# Side-chain replacements in a minibinder against elongation factor P

The chosen site on bacterial elongation factor P posed a problem of mixed chemistry. Its strands and loops placed aromatic and aliphatic side chains beside acidic ones, so a binder had to cover nonpolar surface while accommodating nearby charges. All structures and binding outcomes below were computational predictions, and none was measured.

Target sequence: MYGINELTKGVLIEIDGVPYRITENQHVSMGRGGAQMRTKIKNLLTGAVTERTWRAAEKATPAELERPKMQYLYSEGNDMHFMDTDTYEQVQVSMDILGDQAKYLTEGAIVQLFKFNDKIIGIDMPNSVFLKITYTEPGVKGDSATGSLKDATLETGVNALVPLFIKEGDEVKVDTRTGAYLERKK

Starting binder sequence: DEEIVLPFPRQGLTVTIRISPDGTRVVLELRRRRGRISAAERRRYERIALLAAAVIIARRRRRAQ

Structure prediction before any mutation:
Amino acid sequence: MYGINELTKGVLIEIDGVPYRITENQHVSMGRGGAQMRTKIKNLLTGAVTERTWRAAEKATPAELERPKMQYLYSEGNDMHFMDTDTYEQVQVSMDILGDQAKYLTEGAIVQLFKFNDKIIGIDMPNSVFLKITYTEPGVKGDSATGSLKDATLETGVNALVPLFIKEGDEVKVDTRTGAYLERKK
Amino acid sequence: DEEIVLPFPRQGLTVTIRISPDGTRVVLELRRRRGRISAAERRRYERIALLAAAVIIARRRRRAQ
């Protein structure tokens, strides 16, 4: 169990079966000997950040969060299927749980998932990935190549805006958080 | 041989991956409950199975070091 002095940035706690990460903490003295810890906590299931102030006598339960390395195998409907690289067990995870970043995973990619109480609750996506362009219209002759963007389809089926000089078969680096084109692979 | 089964229940398909003890031979067996497996389906599910086999082989080599 954690006392209030242990509730520091990065610490994982469980409240009513829900995992939180402490994102900020401030030790507050109350002048009458009643020390408090003011924290901002992120709900790891919803992403919401809320504030909680802890009295000196309060204790927090540690959250046990696992980060298994998983290979993305395939998608079927709204579900993504993974294989644990250590145990080879397969798990099916809803895209609703994994979030929009997961749409940038290619089959065979190895990523860490977040697991709490034997349930997958999220994914640790890389900030950027290289993906092949499977479709894009040719750039229009006479258009400026700098600053102008066009639609393209990535190998995962996701749309991206890319410079006009990008053609089908090119591999591009995409920011997984924003979907922005970053660079072309040489 | 180590044997891993990849089920695809919505397609009524399973792929069995057999990997030799030294990791040099991989055998895939595709079985569908009903009907044929098209050439496109075979390519897709074999690709998925080979990607999984590569992970299994790589892990076994790390443990042997």
């Amino acid at each position: 169990m954690y006392g209030i002095n242990e509730l520091t940035k990065g610490v994982l706690i469980e409240i009513d079966g829900v995992p939180y990460r402490i994102t900020e903490n401030q030790h507050v003295s109350m002048g009458r000997g009643g020390a408090q810890m003011r924290t901002k906590i992120k709900n790891l299931l919803t992403g919401a950040v809320t504030e909680r102030t802890w009295r000196a006598a309060e204790k927090a339960t540690p959250a046990e969060l696992e980060r298994p390395k998983m290979q993305y195998l395939y998608s079927e409907g709204n579900d993504m299927h993974f294989m644990d690289t250590d145990t080879y067990e397969q798990v099916q995870v809803s895209m609703d749980i994994l979030g929009d970043q997961a749409k940038y995973l290619t089959e065979g990619a190895i990523v860490q998932l977040f697991k709490f109480n034997d349930k997958i609750i999220g994914i640790d996506m890389p900030n950027s990935v290289f993906l092949k362009i499977t479709y894009t219209e040719p750039g229009v002759k006479g258009d400026s190549a700098t600053g102008s963007l066009k639609d393209a389809t990535l190998e995962t089926g996701v749309n991206a805006l890319v410079p006009l000089f990008i053609k089908e078969g090119d591999e591009v680096k995409v920011d997984t958080r924003t979907g922005a084109y970053l660079e072309r692979k040489k | 041989d180590e044997e891993i089964v990849l089920p695809f229940p919505r397609q009524g398909l399973t792929v069995t991956i057999r990997i030799s003890p030294d990791g040099t031979r991989v055998v895939l067996e595709l079985r569908r409950r009903r009907g044929r497996i098209s050439a496109a389906e075979r390519r897709r599910y074999e690709r998925i199975a080979l990607l999984a086999a590569a992970v299994i082989i790589a892990r076994r080599r790390r443990r042997a070091q």

The 65-residue binder met the target with a strand, the loop following it, and a helix. Each step made one or more replacements in the running best, initially the starting design.

## 1. Phenylalanine 8 to valine

As for phenylalanine 8 to valine, the binder ended up with better predicted binding. In the binder's strand, Phe8 had packed against target Tyr74. Val8 kept that contact and also met target Glu76, although binder Gln11 lost its hydrogen bond to that glutamate. A compact, β-branched side chain, well suited to strands, may have fitted more closely than the ring. The replacement was carried forward.

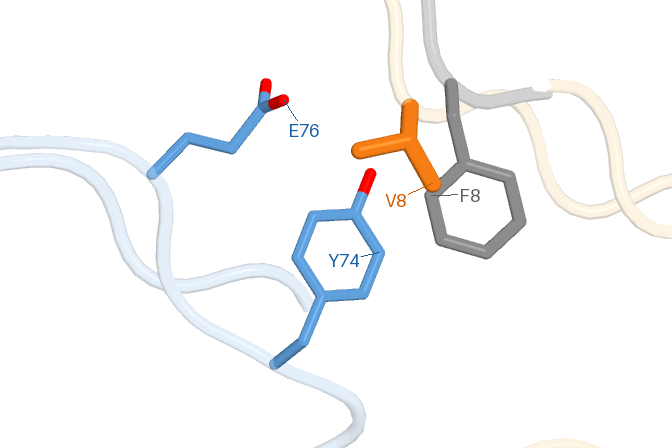
Phenylalanine 8 to valine beside target Tyr74 and Glu76, with the old side chain gray, the new one orange and target residues blue. Only one of the repeated predictions is pictured each time, with dashes for its possible hydrogen bonds; the text goes by what most predictions agree on, which may be fewer bonds.

## 2. Proline 7 to asparagine, valine 8 to threonine, arginine 10 to histidine and arginine 44 to glutamate

Together, these replacements were predicted to disfavor binding strongly, and no reliable complex emerged. Binder Pro7 had made a backbone hydrogen bond to target Tyr74, with Val8 packed alongside. In the binder's loop, Arg10 had hydrogen-bonded to target Glu76, while helical Arg44 had formed a salt bridge with target Glu107. This step could not apportion the loss, and the set was dropped.

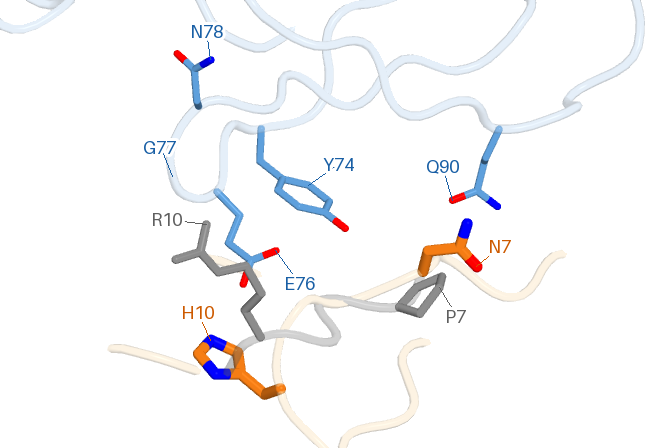
Proline 7 to asparagine and arginine 10 to histidine near target Tyr74, Glu76 and Gln90.

## 3. Valine 5 to glutamine, leucine 6 to asparagine, valine 8 to arginine and arginine 59 to threonine

Judged against the running best, this variant's predicted hold was far looser, with no dependable placement on the target. Binder Val5 and Leu6 had engaged target Gln90, Val8 had met target Tyr74 and Glu76, and helical Arg59 had contacted target Asp86 and Tyr88. Making the nonpolar strand polar may have undermined its packing, but no replacement was isolated. None was kept.

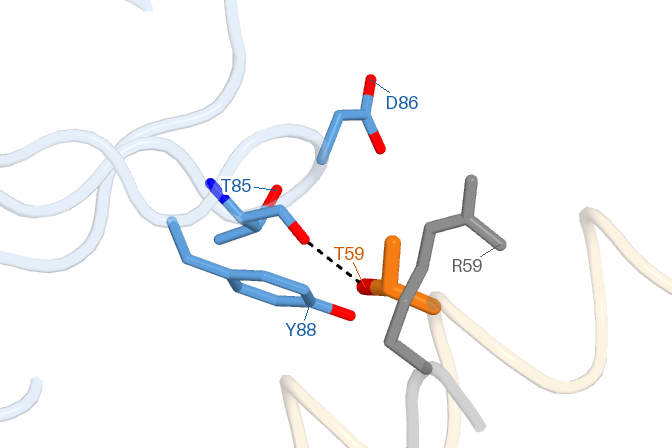
Arginine 59 to threonine near target Thr85, Asp86 and Tyr88.

## 4. Valine 8 to proline

Should valine 8 be changed to proline, the prediction was that recognition would deteriorate. Pro8 only grazed target Tyr74 and gave up valine's packing on target Glu76. Binder Arg10 also lost its hydrogen bond to the Glu76 backbone, and new packing by binder Pro7 and Ile48 did not compensate. Proline's constrained backbone may have distorted the end of the strand. Valine stayed.

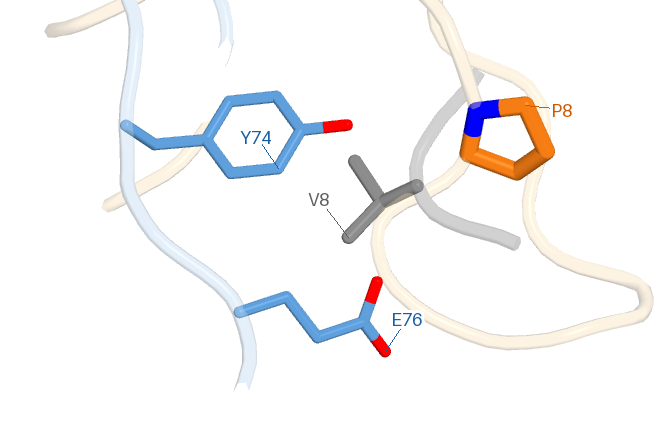
Valine 8 to proline beside target Tyr74 and Glu76.

## 5. Arginine 44 to glutamate

Arginine 44 to glutamate was flagged as probably far looser than the running best. The binder's helical Arg44 had paired with target Glu107, and the variant could not be placed with confidence. Exchanging a salt bridge for neighboring negative charges was the likely cause. This replacement alone could have accounted for step 2, though that did not clear the others made there. Arginine was retained.

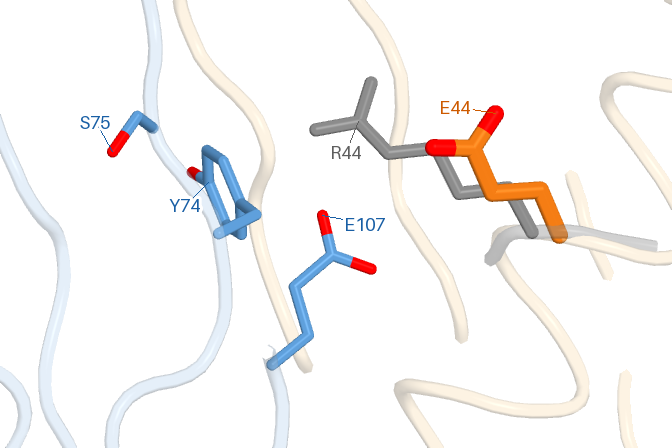
Arginine 44 to glutamate near target Tyr74, Ser75 and Glu107, with the variant laid onto the earlier design's pose.

## 6. Arginine 47 to glutamate

With arginine 47 changed to glutamate, the binder ended up binding worse in the prediction. One helical turn from binder Arg44, Arg47 had only brushed target Glu107 in the running best. Glu47 made no consistent target contact, and binder Val8 lost its packing on target Glu76. Charge acts at a distance, which may explain why even this marginal contact mattered. The replacement was discarded.

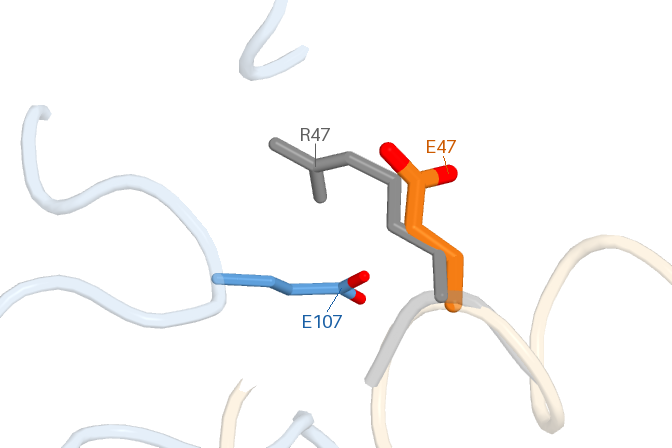
Arginine 47 to glutamate near target Glu107.

## 7. Isoleucine 56 to leucine

Isoleucine 56 to leucine, within the binder's helix, strongly disfavored predicted binding. Ile56 had rested on target Tyr88, and Leu56 reached both Tyr88 and target Met83. However, binder Val55 lost its packing on target Gln71, as did binder Val8 on target Glu76. Moving the side chain's branch point outward may have shifted the binder, although the contacts did not fully explain so large a loss. Isoleucine stayed.

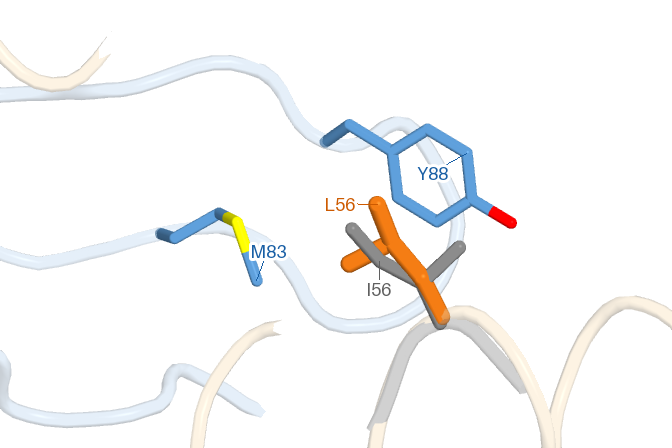
Isoleucine 56 to leucine beside target Met83 and Tyr88.

## 8. Isoleucine 56 to valine

Judged against the running best, the isoleucine 56 to valine variant's computed hold was neither firmer nor looser. Val56 packed on target Tyr88 as isoleucine had, with no changes elsewhere. Both residues branch at the β-carbon, unlike leucine, suggesting that shape near the backbone mattered more than length. The replacement was not adopted.

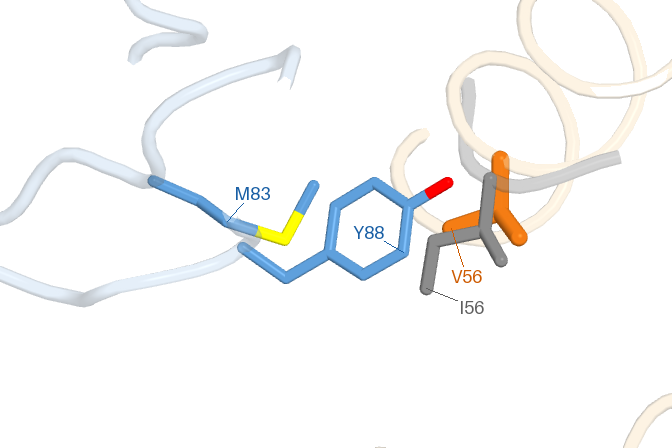
Isoleucine 56 to valine beside target Met83 and Tyr88.

## 9. Tyrosine 45 to tryptophan

Should tyrosine 45 become tryptophan, recognition was expected to improve. From the binder's helix, Tyr45 had scarcely reached target Tyr74, whereas Trp45 packed against it. The larger indole probably filled the gap to that aromatic ring. Binder Glu2 took over from Ile4 in packing on target Tyr88, while binder Ala52 lost contact with target Met83 and binder Arg10 lost its hydrogen bond to the backbone of target Glu76. This variant became the running best.

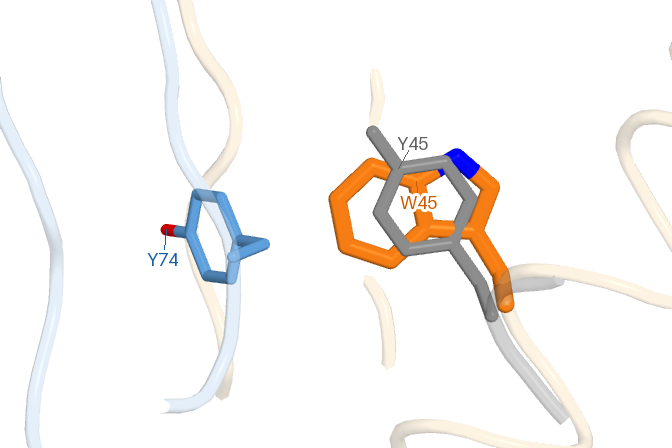
Tyrosine 45 to tryptophan beside target Tyr74.

## 10. Isoleucine 4 to valine

Isoleucine 4 to valine was flagged as probably indistinguishable from the running best. At this position in the binder's strand, both side chains merely skimmed target Tyr88 and Gln90, so the missing methyl group presumably cost little. Binder Leu6 and Ala52 gained packing on target Gln90 and Met83, respectively, while binder Glu2 lost its packing on target Tyr88. The running best was unchanged.

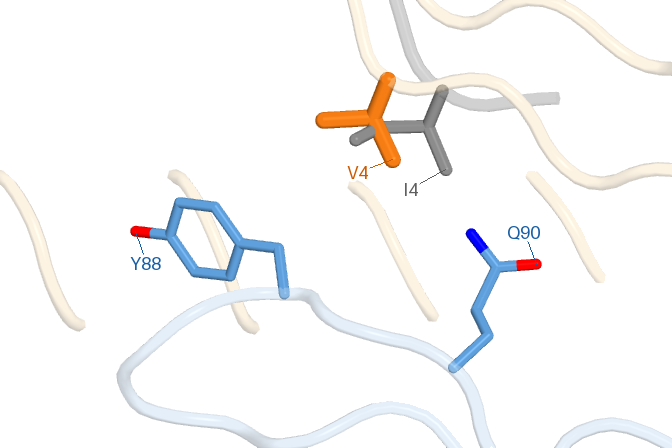
Isoleucine 4 to valine near target Tyr88 and Gln90.

## 11. Leucine 51 to lysine

As for leucine 51 to lysine, predicted binding ended up far worse, and no credible complex was obtained. The binder's helical Leu51 had packed on target Gly108 and hydrogen-bonded through its backbone to target Gln71. Glycine leaves a flat surface that a nonpolar side chain can cover closely. Lysine probably brought a charge that was costly to bury there, despite nearby target Glu107. Leucine was retained.

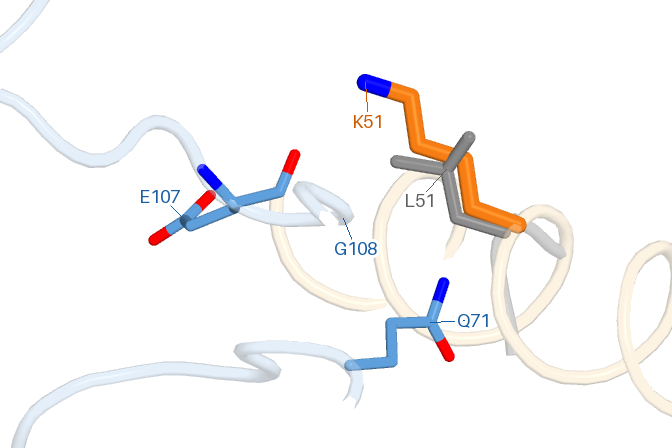
Leucine 51 to lysine near target Gln71, Glu107 and Gly108, with the variant laid onto the earlier design's pose.

## 12. Valine 55 to leucine

Valine 55 to leucine, in the binding face of the helix, was computed to disfavor binding. Val55 had sat against target Gln71, Met83 and Thr85, and Leu55 traded Met83 for target Ile110. Binder Leu6 gained packing on target Tyr74, but binder Glu2 lost it on target Tyr88. The longer side chain may have overreached a space suited to a short, branched one. The replacement was rejected.

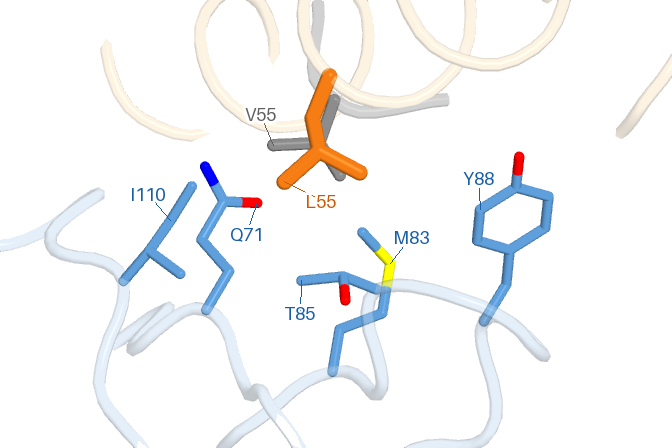
Valine 55 to leucine among target Gln71, Met83, Thr85, Tyr88 and Ile110.

## 13. Leucine 6 to valine

Against the running best, the leucine 6 to valine variant's modelled hold was about as firm. In the binder's strand, Leu6 had lightly touched target Leu73, Tyr74 and Gln90. Val6 packed on Tyr74, and binder Ile4 regained packing on target Tyr88. Either aliphatic side chain seemed adequate here, and leucine remained.

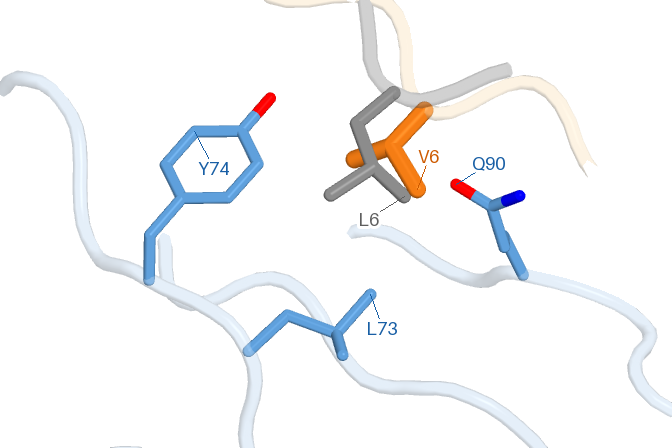
Leucine 6 to valine near target Leu73, Tyr74 and Gln90.

## 14. Leucine 6 to lysine

Should leucine 6 instead become lysine, recognition was predicted to deteriorate sharply. Lys6 made only glancing contact with target Tyr74 and Gln90 and none with target Leu73. The adjacent binder Pro7 lost its backbone hydrogen bond to Tyr74. Since valine had been tolerated, the position seemed to need nonpolar character to keep the strand seated. Lysine was not kept.

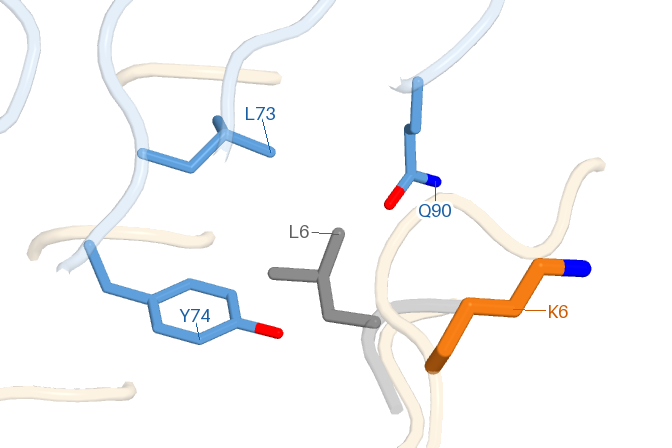
Leucine 6 to lysine near target Leu73, Tyr74 and Gln90.

## 15. Proline 7 to leucine, proline 9 to methionine, arginine 47 to proline and leucine 51 to isoleucine

This combination was flagged as probably much looser than the running best, with no trustworthy bound arrangement. Binder Pro7 and Leu51 had made backbone hydrogen bonds to target Tyr74 and Gln71, respectively, and binder Pro9 had grazed target Glu76. Binder Arg47 had by then regained the salt bridge to target Glu107 seen in the starting design. Proline at 47 removed that charge and could have disrupted the helix, but individual effects were unresolved. The set was discarded.

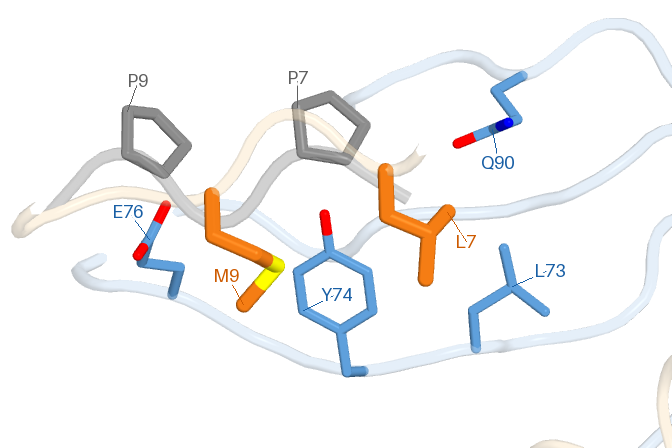
Proline 9 to methionine and proline 7 to leucine near target Leu73, Tyr74, Glu76 and Gln90, with the variant laid onto the earlier design's pose.

## 16. Isoleucine 4 to valine, valine 55 to threonine, arginine 59 to alanine and arginine 60 to methionine

With these replacements, the binder ended up with better predicted binding. In the helix, Thr55 kept valine's packing on target Gln71, Met83 and Thr85 and added a hydrogen bond to Gln71, as its similar shape and hydroxyl group allowed. Ala59 gave up the salt bridge to target Asp86 but still packed on target Tyr88, which Met60, like Arg60, hardly touched.

In the binder's strand, Val4 now packed on target Tyr88, and Leu6 on target Leu73 and Gln90. The loop's Arg10 and Gln11 lost backbone hydrogen bonds to target Glu76, while Gln11 gained one through its side chain. Valine 4 alone had been neutral, and no single replacement could be credited. All were carried forward.

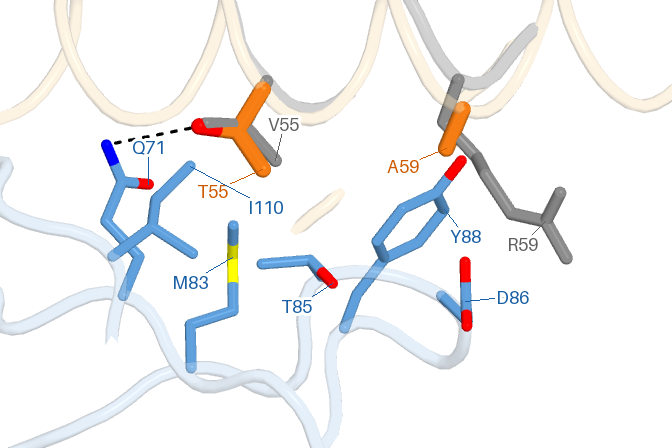
Valine 55 to threonine and arginine 59 to alanine near target Gln71, Met83, Thr85, Asp86 and Tyr88.

## The resulting design and the site's preferences

The best design combined steps 1, 9 and 16. Its predicted binding was far better than that of the start, and its interface was modelled with confidence.

Final binder sequence: DEEVVLPVPRQGLTVTIRISPDGTRVVLELRRRRGRISAAERRRWERIALLAAATIIAAMRRRAQ

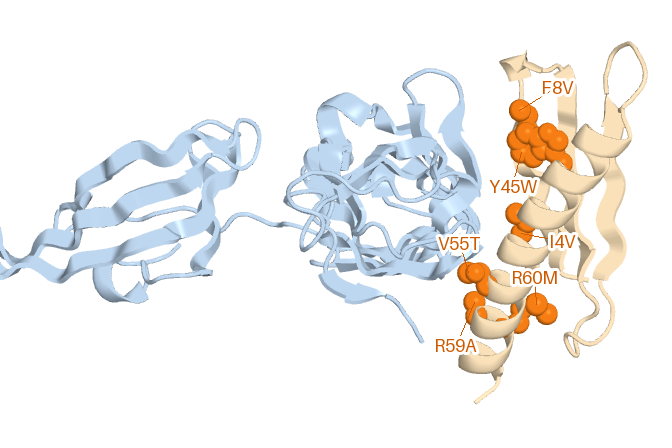
The final complex, with the target pale blue, the binder pale orange and side chains that differ from the start as orange spheres.

The predictions favored a binder strand held by backbone hydrogen bonds from Val5 to target Gln90 and from Pro7 to target Tyr74, with leucine or valine at position 6. Around target Tyr74, they favored compact valine at binder position 8 and large, aromatic tryptophan at 45.

Along the binder's helix, they favored arginines at 44 and 47 facing target Glu107, and leucine at 51 over target Gly108. Small β-branched residues suited the surface formed by target Gln71, Met83, Thr85 and Tyr88: valine or threonine at 55, and isoleucine or valine at 56. Arginine at 59 was dispensable in the final combination, where binder Arg62 paired with target Asp86.

The replacements to avoid, according to the predictions, were glutamate at binder positions 44 or 47, lysine at 6 or 51, proline at 8, and leucine at 55 or 56.